Our target is a LuxR-family two-component transcriptional regulator from Roseivirga pacifica.

Target sequence: MNTIKVGLVDDHELFREGIKLLMSRIEETELVFDVGSGIAALEELKSTMPDVLLLDLDMPGKNGVDTFQEARELYPNLKVIILTMHSEERMISYLMEMGVNGYLMKDSNRETLRNAILNVYEKGIYYSEEVSKAMLEGLKRKTRLTPRVGQKIVLSAREQEVLELVAEGYSNKEIAEKLFISSRTVDGHRTNILQKFDVHNTAKLVMEAVRKGFLAG

Starting minibinder sequence: GKLSSEEQYAYLGYELTSLVVMGHSKDPKVVERAKKKFEKISIERDAEKLKKILEEFPEAKEFYRKIVEGLKKIPLKKAKEVAEALEKVLNQ

This is the structural model for those sequences.
Amino acid sequence: MNTIKVGLVDDHELFREGIKLLMSRIEETELVFDVGSGIAALEELKSTMPDVLLLDLDMPGKNGVDTFQEARELYPNLKVIILTMHSEERMISYLMEMGVNGYLMKDSNRETLRNAILNVYEKGIYYSEEVSKAMLEGLKRKTRLTPRVGQKIVLSAREQEVLELVAEGYSNKEIAEKLFISSRTVDGHRTNILQKFDVHNTAKLVMEAVRKGFLAG
Amino acid sequence: GKLSSEEQYAYLGYELTSLVVMGHSKDPKVVERAKKKFEKISIERDAEKLKKILEEFPEAKEFYRKIVEGLKKIPLKKAKEVAEALEKVLNQ
């Protein structure tokens, strides 16, 4: 039997050591790399392609969501299991809708981790009961046509670009020139961003955006 | 069934490293989940497991020292108590 090749991405070295020990007891698997960042993961994937990637969400720099999106775009067949400490229903629903193959807690036991890897490898998907509940609740919200405003801060790609340039101190005119849009459009994006963060000025916006992980601190 | 010494080493190690990461989380919900898990730990049982692990796998000592150092830095009383007990075993 060929072993399932697994890659591990997590910024906590001690946790990676713990996972390596646990996986040494899972006969069906072989850990082919473990790296400390999303950037390192994307570099490693150029030369070492696992069957299943275990991917942490909370990494400095390139976070796990961004890492997943970039990896999926480059390698559409790569199967990804999120391995995280977060159990927020909306985060689970969001990631599963984006097409991650599985979602596990970092405190999952050996059998849960083994079953997730095997099911994702064989079937392309793994749903725990918790994940199934989160997905069902997400569907109920959508079928009620409940507005998505105010549930979690979600910026468009353009809004994120504007936010980053605002944080660098560029004027509306400079932002408009850099992004090839009108100053009025930049004003619209700034207004929307301020409302999403529930703040009244640029200084508070930048502080909250750093605090909430939309800007590097 | 009954776990082998290698399985005990791997499972205790993984469990404790997960708790170290959760206990250092900036998310209060994650820390609260860690606190609940720490409260369920039998310090006596884990210390006995570590003692047996070290008898058969003395090379595990360095790994478990890293775990103890991580546990000491968690601002939870039970995590510090677990760290102290395991450290006593490591210093034998």
């Amino acid at each position: 039997m060929n072993t399932i090749k697994v890659g591990l991405v997590d910024d906590h070295e001690l946790f990676r050591e713990g996972i390596k020990l646990l996986m040494s007891r899972i006969e069906e698997t072989e850990l082919v790399f473990d790296v400390g960042s999303g950037i390192a993961a994307l570099e490693e994937l150029k030369s070492t392609m696992p069957d299943v990637l275990l991917l942490d969400l909370d990494m400095p720099g390139k976070n796990g969501v961004d890492t997943f999106q970039e990896a999926r775009e480059l390698y559409p067949n790569l199967k990804v299991i999120i391995l995280t400490m977060h159990s927020e229903e909306r985060m689970i629903s969001y990631l599963m809708e984006m097409g991650v193959n599985g979602y596990l807690m970092k405190d999952s036991n050996r059998e849960t981790l083994r079953n997730a890897i095997l099911n994702v490898y064989e079937k392309g998907i793994y749903y725990s009961e918790e994940v199934s509940k989160a997905m069902l609740e997400g569907l109920k919200r959508k079928t009620r046509l409940t507005p998505r405003v105010g549930q979690k801060i979600v910026l468009s790609a353009r809004e994120q670009e504007v936010l980053e340039l605002v944080a660098e101190g560029y004027s509306n005119k400079e932002i408009a020139e850099k992004l090839f849009i009108s100053s009025r459009t930049v004003d619209g994006h700034r207004t929307n961003i301020l409302q999403k963060f529930d703040v009244h000025n640029t200084a508070k916006l930048v502080m909250e955006a750093v605090r909430k992980g939309f800007l590097a601190g | 069934g009954k776990l082998s010494s290698e399985e005990q080493y791997a499972y205790l190690g993984y469990e404790l490293t997960s708790l170290v990461v959760m206990g250092h989380s900036k998310d209060p919900k994650v820390v609260e989940r860690a606190k609940k898990k720490f409260e369920k730990i039998s310090i006596e049982r884990d210390a006995e497991k570590l003692k047996k692990i070290l008898e058969e796998f003395p090379e595990a000592k360095e790994f478990y020292r890293k775990i103890v150092e991580g546990l000491k830095k968690i601002p939870l009383k039970k995590a510090k108590e677990v760290a102290e007990a395991l450290e006593k075993v490591l210093n034998q």

Every structure and binding outcome here is a computed prediction, and none has been measured in an experiment.

## Design 1: T17I and K37R

We begin with T17I and K37R. The binder's T17, in helix 1, rests against target L14 and G18, while K37, in helix 2, forms a salt bridge with target D107.

This design comes out far behind in the prediction. The binder cannot be placed reliably, so we have no new contacts to explain why, and the start remains our parent sequence.

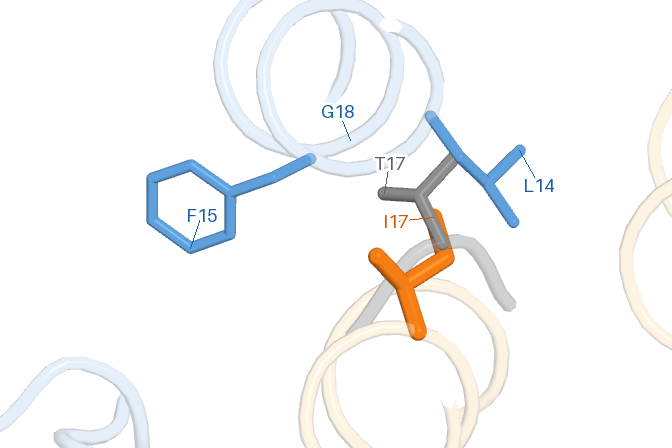
Here is T17I, with the old side chain in gray, the new one in orange, and target L14, F15 and G18 in blue. Throughout, dashed lines are the polar contacts of just the one model drawn; the text goes by what most predictions agree on, which may be fewer bonds.

## Design 2: E7M and K29E

Next come E7M and K29E. In helix 1, E7 only grazes target R25, and in helix 2, K29 has no lasting contact with the target.

The prediction puts this pair behind the parent sequence. M7 now leans on target R25 and E29 stays out of contact, which does not explain the setback.

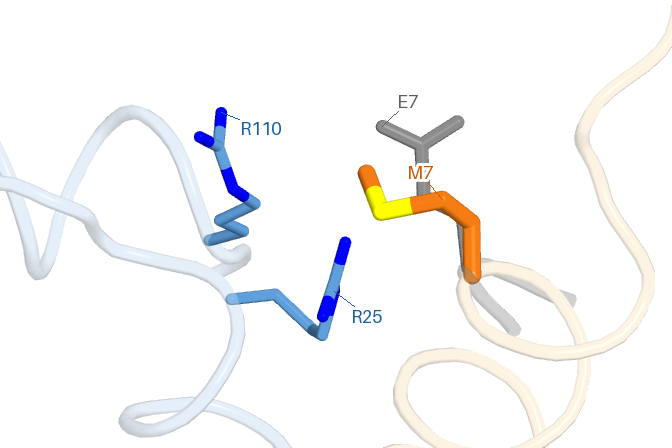
E7M is shown beside target R25 and R110.

## Design 3: Y14P and K37Y

Now take Y14P with K37Y. The binder's Y14, in helix 1, nestles among target F15, G18, I19, L22 and S108, and hydrogen bonds to the backbone of K106 and S108. Binder K37 pairs with target D107.

The design comes out far behind, with no dependable predicted arrangement. Proline may disturb the helix as well as removing the ring, and tyrosine lacks lysine's charge, so either swap could be responsible.

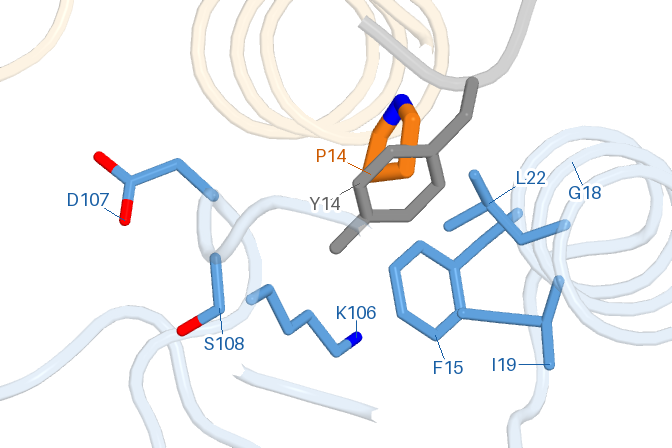
Y14P appears among target F15, G18, I19, L22 and K106 to S108.

## Design 4: Y14Q and M22D

Y14Q puts an amide in place of that same ring. With it comes M22D in helix 1, where methionine lies against target M85 and D107.

In the prediction, this lands far behind the parent sequence. Q14 touches only target L22 and D107, without the backbone hydrogen bonds, and D22 keeps only target M85. The binder shifts, taking its Y9 and A10 off target L21. Glutamine probably fills the ring's space poorly, and the new aspartate may repel target D107.

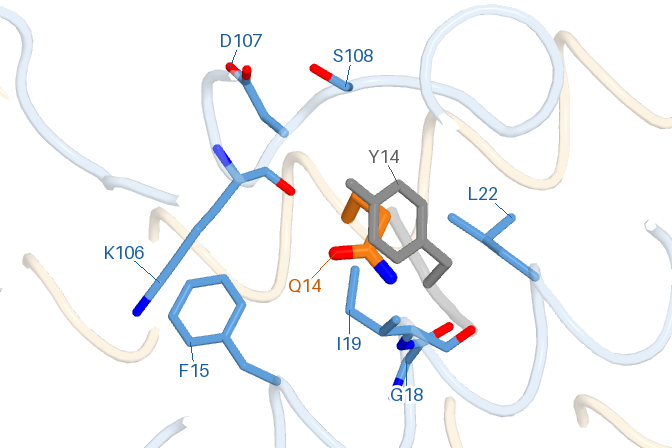
We see Y14Q with target F15, G18, I19, L22 and K106 to S108.

## Design 5: Y14I and V21L

What about Y14I with V21L? Both are in helix 1, where Y14 spans a target helix and loop, and V21 touches target H12, F15 and M85.

Together they come out far behind in the prediction, and no trustworthy complex emerges. Isoleucine is hydrophobic but lacks tyrosine's reach and hydroxyl, a plausible cause, though we cannot separate the swaps.

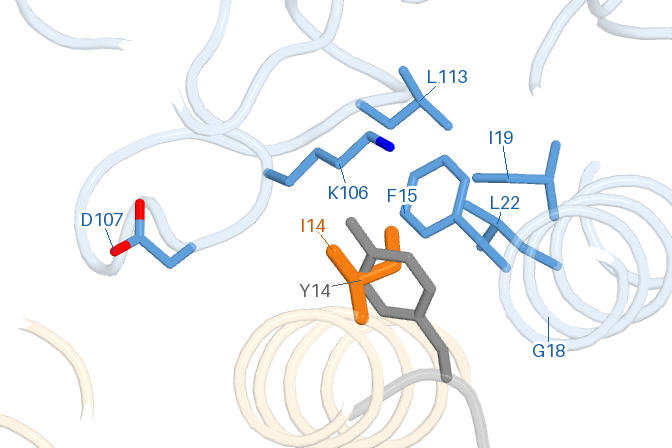
Around Y14I are target F15, G18, I19, L22, K106, D107 and L113.

## Design 6: Y11D and M22L

Here the swaps are Y11D and M22L. Y11, in helix 1, lies against target L22, R25 and R110, hydrogen bonding to R110. Binder M22 touches target M85 and D107.

This design comes out ahead in the prediction and becomes the parent sequence, so both swaps carry forward. D11 trades the ring's contacts for a salt bridge with target R110, while binder L22 keeps methionine's partners. The gain could reflect the charge pairing, leucine's lower flexibility, or both.

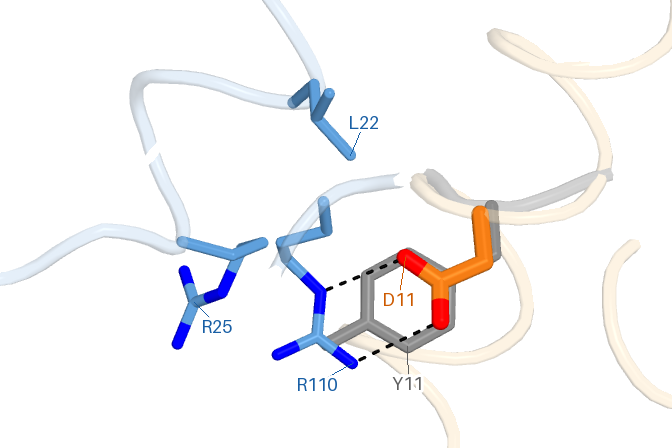
Y11D is drawn with target L22, R25 and R110.

## Design 7: D11Y and T17I

On this new background we have D11Y and T17I. D11 pairs with target R110, and T17 touches target L14.

The predicted result falls far behind. Y11 regains target L22 and its hydrogen bond to R110. I17 reaches target F15, but binder Y14 and S18 lose that residue, and Y14 also leaves target G18. The bulkier isoleucine may be crowding out its neighbours, which would also fit the first design.

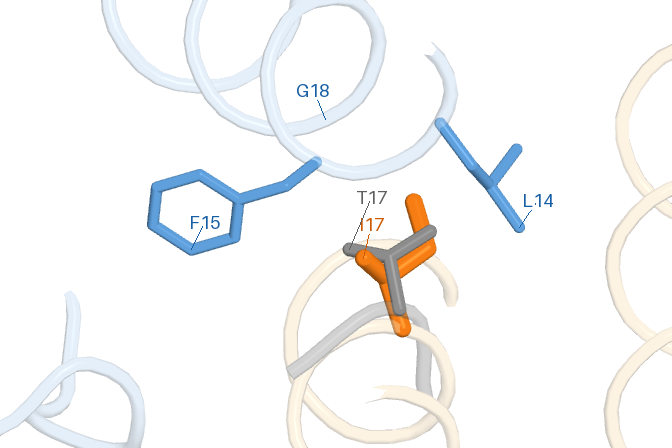
T17I sits beside target L14, F15 and G18.

## Design 8: E6S and D11Y

This time D11Y comes with E6S, also in helix 1. Both old residues form salt bridges, E6 with target R25 and D11 with target R110.

The design comes out about level in the prediction, and the parent sequence stays. S6 hydrogen bonds to target R25, while Y11 lies against target L22, R25 and R110. These contacts may make up for the lost charge pairs.

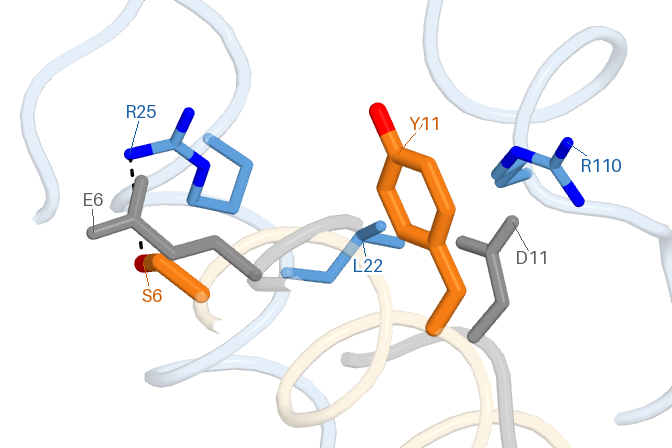
D11Y and E6S are shown with target L22, R25 and R110.

## Design 9: D11Y and K78R

Now D11Y, again replacing the partner of target R110, joins K78R in helix 5, where lysine makes no regular target contact.

The prediction is roughly a tie, and neither swap is kept. Y11 touches target L22 and hydrogen bonds to R110, while binder R78 stays clear. Position 11 seems to accept either residue, which points toward T17I as the trouble in design 7 and hints that M22L helped in design 6.

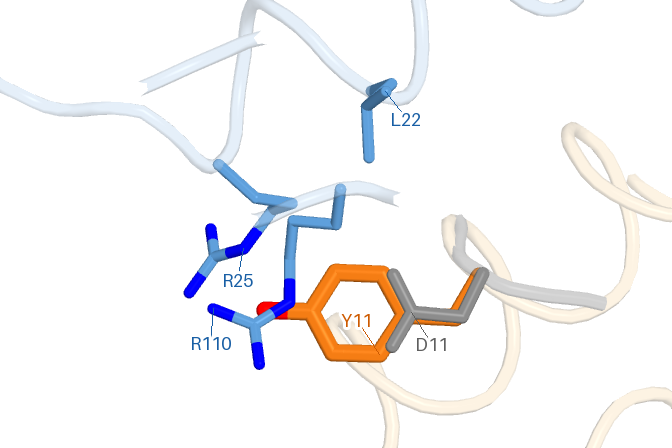
This view shows D11Y near target L22, R25 and R110.

## Design 10: A10S and R33K

Consider A10S and R33K. A10, in helix 1, touches target L21. R33, in helix 2, forms a salt bridge with target D107 and a hydrogen bond to the backbone of target M85.

These swaps come out behind in the prediction. S10 touches target L21 and R25, and K33 keeps the salt bridge but drops the backbone bond. Lysine may miss arginine's broader hydrogen bonding, or a hydroxyl may suit the target's leucine poorly.

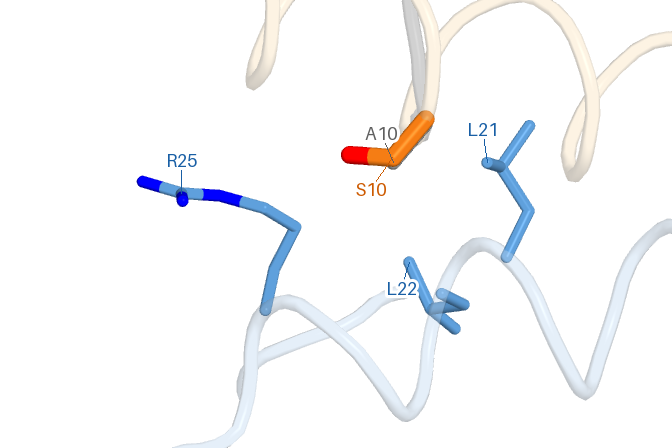
A10S appears next to target L21, L22 and R25.

## Design 11: S18K and I67M

The next pair is S18K and I67M. The small S18, in helix 1, sits against target F15 and D107, and I67, in helix 4, meets target L14.

Against the parent sequence, the prediction leaves this far behind. M67 still meets target L14, and K18 hydrogen bonds to the backbone of target D107 and S108. But binder Y14 moves off target F15 and G18 toward N109 and R110. The long lysine probably gains its bonds at the cost of unseating the tyrosine.

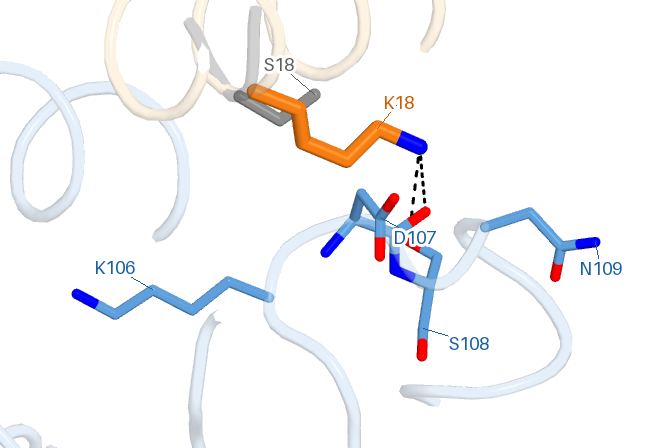
S18K is shown with target K106 to N109, the old binder overlaid on the new pose.

## Design 12: D11L and K66F

D11L and K66F each exchange a charge for a hydrophobic group. D11 pairs with target R110, while K66, in helix 4, touches target L14 and pairs with target E17.

Here we come out far behind in the prediction. L11 and F66 still touch target R110 and L14 respectively, but the salt bridges are gone. Since tyrosine seems acceptable at position 11, losing K66's charge may matter more, though leucine also lacks tyrosine's hydroxyl.

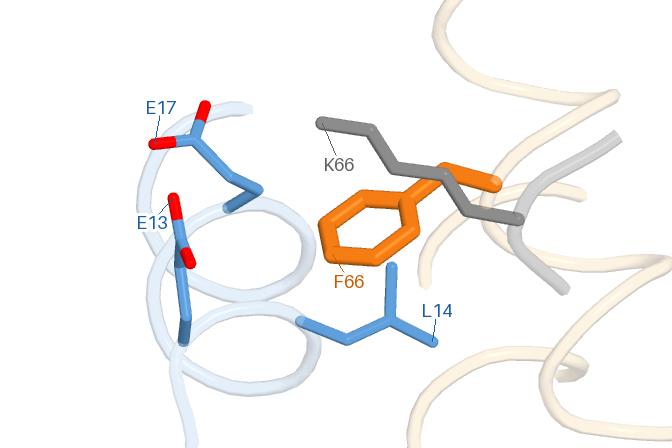
K66F is pictured with target E13, L14 and E17.

## Design 13: Y14W and F63Y

Now we exchange aromatics, with Y14W and F63Y. Y14 bonds to the backbone of target K106 and S108, and F63, in helix 4, covers target L14, E17 and L21.

The pair finishes far behind in the prediction. W14 keeps the contacts along the target helix and the bond to S108, but loses the bond to K106. Binder Y63 keeps phenylalanine's partners. Tryptophan's shape may fit less well, though the added hydroxyl at position 63 could also cost something.

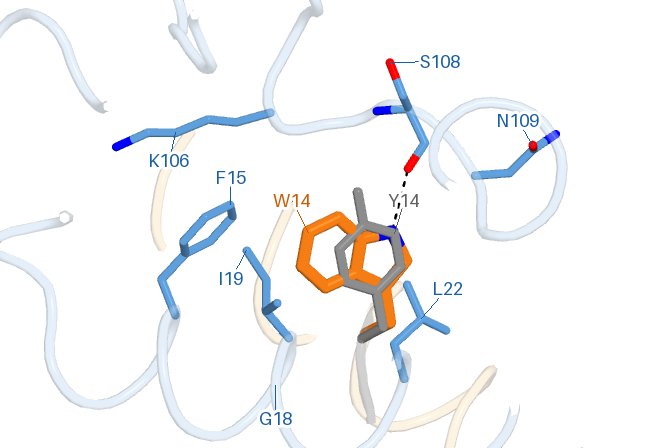
With the old binder overlaid on the new pose, Y14W appears among target F15, G18, I19, L22, K106 and S108.

## Design 14: V21L and L22F

V21L and L22F enlarge neighbouring side chains in helix 1. Binder V21 touches target H12, F15 and M85, and binder L22 touches target M85 and D107.

In the prediction this comes out ahead, and both swaps enter the parent sequence. Each keeps its old partners, while L21 adds target K106 and F22 adds target M105 and K106. Binder R33 gains target M105 but loses its bond to M85. Fuller hydrophobic coverage of these target loops is the likely benefit, though neither swap can be credited alone.

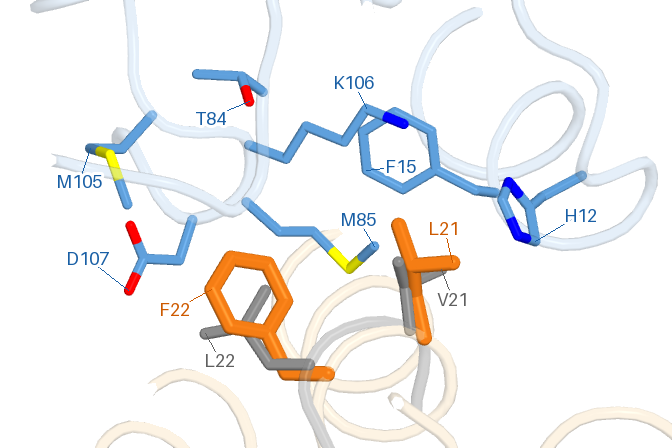
V21L and L22F are shown with target H12, F15, T84, M85 and M105 to D107.

## Design 15: Y14R and F63Y

We turn to Y14R with F63Y. Y14 still sits against target F15, G18, I19 and L22, and F63 covers target L14, E17, G18 and L21.

The prediction places the design far behind. R14 bonds to the backbone of target D107 and S108 but abandons F15, G18 and I19. Y63 bonds to the backbone of target G18 and loses target L21. New hydrogen bonds apparently cannot repay the lost hydrophobic packing.

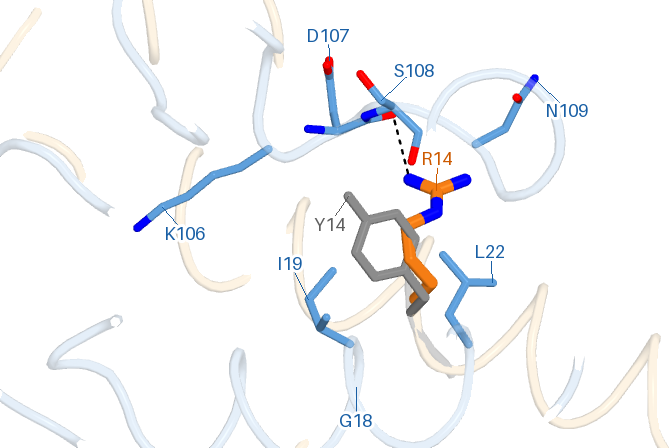
Y14R is drawn among target G18, I19, L22 and K106 to N109.

## Design 16: A10R and D11Y

Here A10R accompanies D11Y. In the current parent sequence, A10 tucks against target L21, L22 and R25, and D11 pairs with target R110.

This combination comes out far behind in the prediction. R10 hydrogen bonds to target S24 but loses target L22, and Y11 touches target L22 and R110. Binder E7 switches its salt bridge from target R110 to R25. Given the earlier ties with D11Y, the likelier problem is a large positive side chain beside target R25.

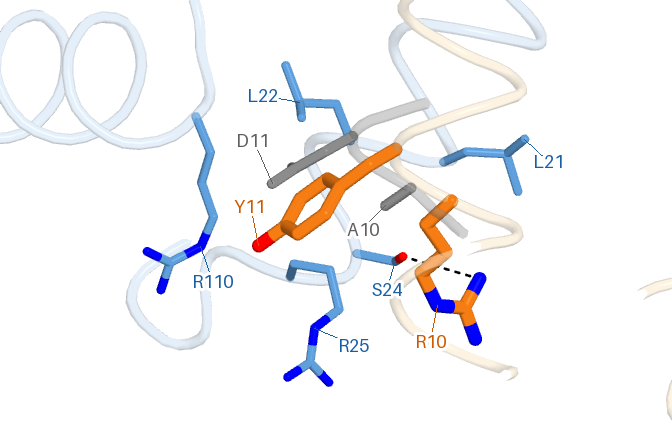
A10R and D11Y appear with target L21, L22, S24, R25 and R110.

## Design 17: E6Y and D27H

Take E6Y and D27H. E6 rests against target R25, while D27, in a binder loop, touches and hydrogen bonds to target H86.

The prediction has this about even with the parent sequence, which stays in place. Y6 covers target L21 and R25, H27 touches target H86 without the hydrogen bond, and binder A10 loses target R25. Gains and losses may cancel, or these positions may simply be tolerant.

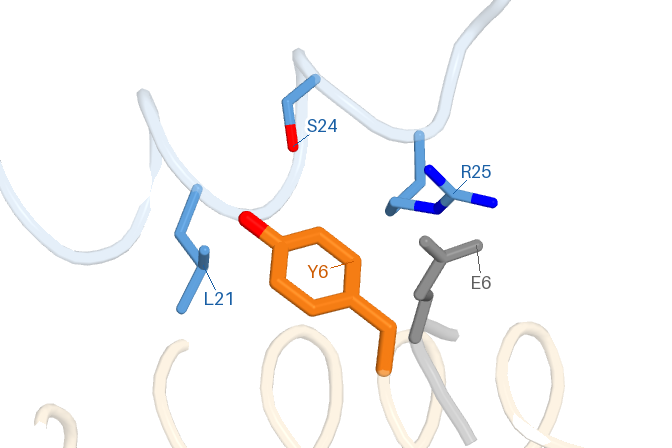
E6Y is shown beside target L21, S24 and R25.

## What this target wants

The best overall is design 14, which carries Y11D, V21L and M22F relative to the start and comes out far ahead of it, with a confidently predicted interface.

Final sequence: GKLSSEEQYADLGYELTSLVLFGHSKDPKVVERAKKKFEKISIERDAEKLKKILEEFPEAKEFYRKIVEGLKKIPLKKAKEVAEALEKVLNQ

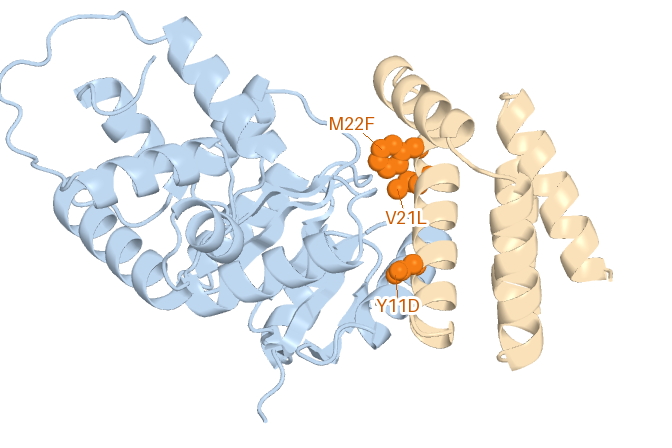
The whole final complex shows the target in pale blue and the binder in pale orange, with side chains changed from the start as orange spheres.

Every design changes a pair of residues, so our lessons about single positions are inferences. Above all, the predictions favor tyrosine at binder position 14, with its ring against target F15, G18, I19 and L22 and hydrogen bonds to the backbone of K106 and S108. Designs with proline, glutamine, isoleucine, tryptophan or arginine there all fall far behind.

Around that anchor, they favor keeping the binder's A10, T17 and S18 small. Hydrophobic bulk does better at positions 21 and 22, where leucine and phenylalanine together cover the target loops around M85 and K106. On helix 4, the favored design keeps F63 and I67 against target L14.

For charge, the predictions favor binder R33 and K37 facing target D107, and binder K66 facing target E17. Binder E7 and D11 pair with target R110, although position 11 also appears to accept tyrosine, and positions 6 and 27 look flexible. What the predictions advise against is crowding the binder's Y14, stripping away those positive charges, or buying a new hydrogen bond at the expense of hydrophobic packing.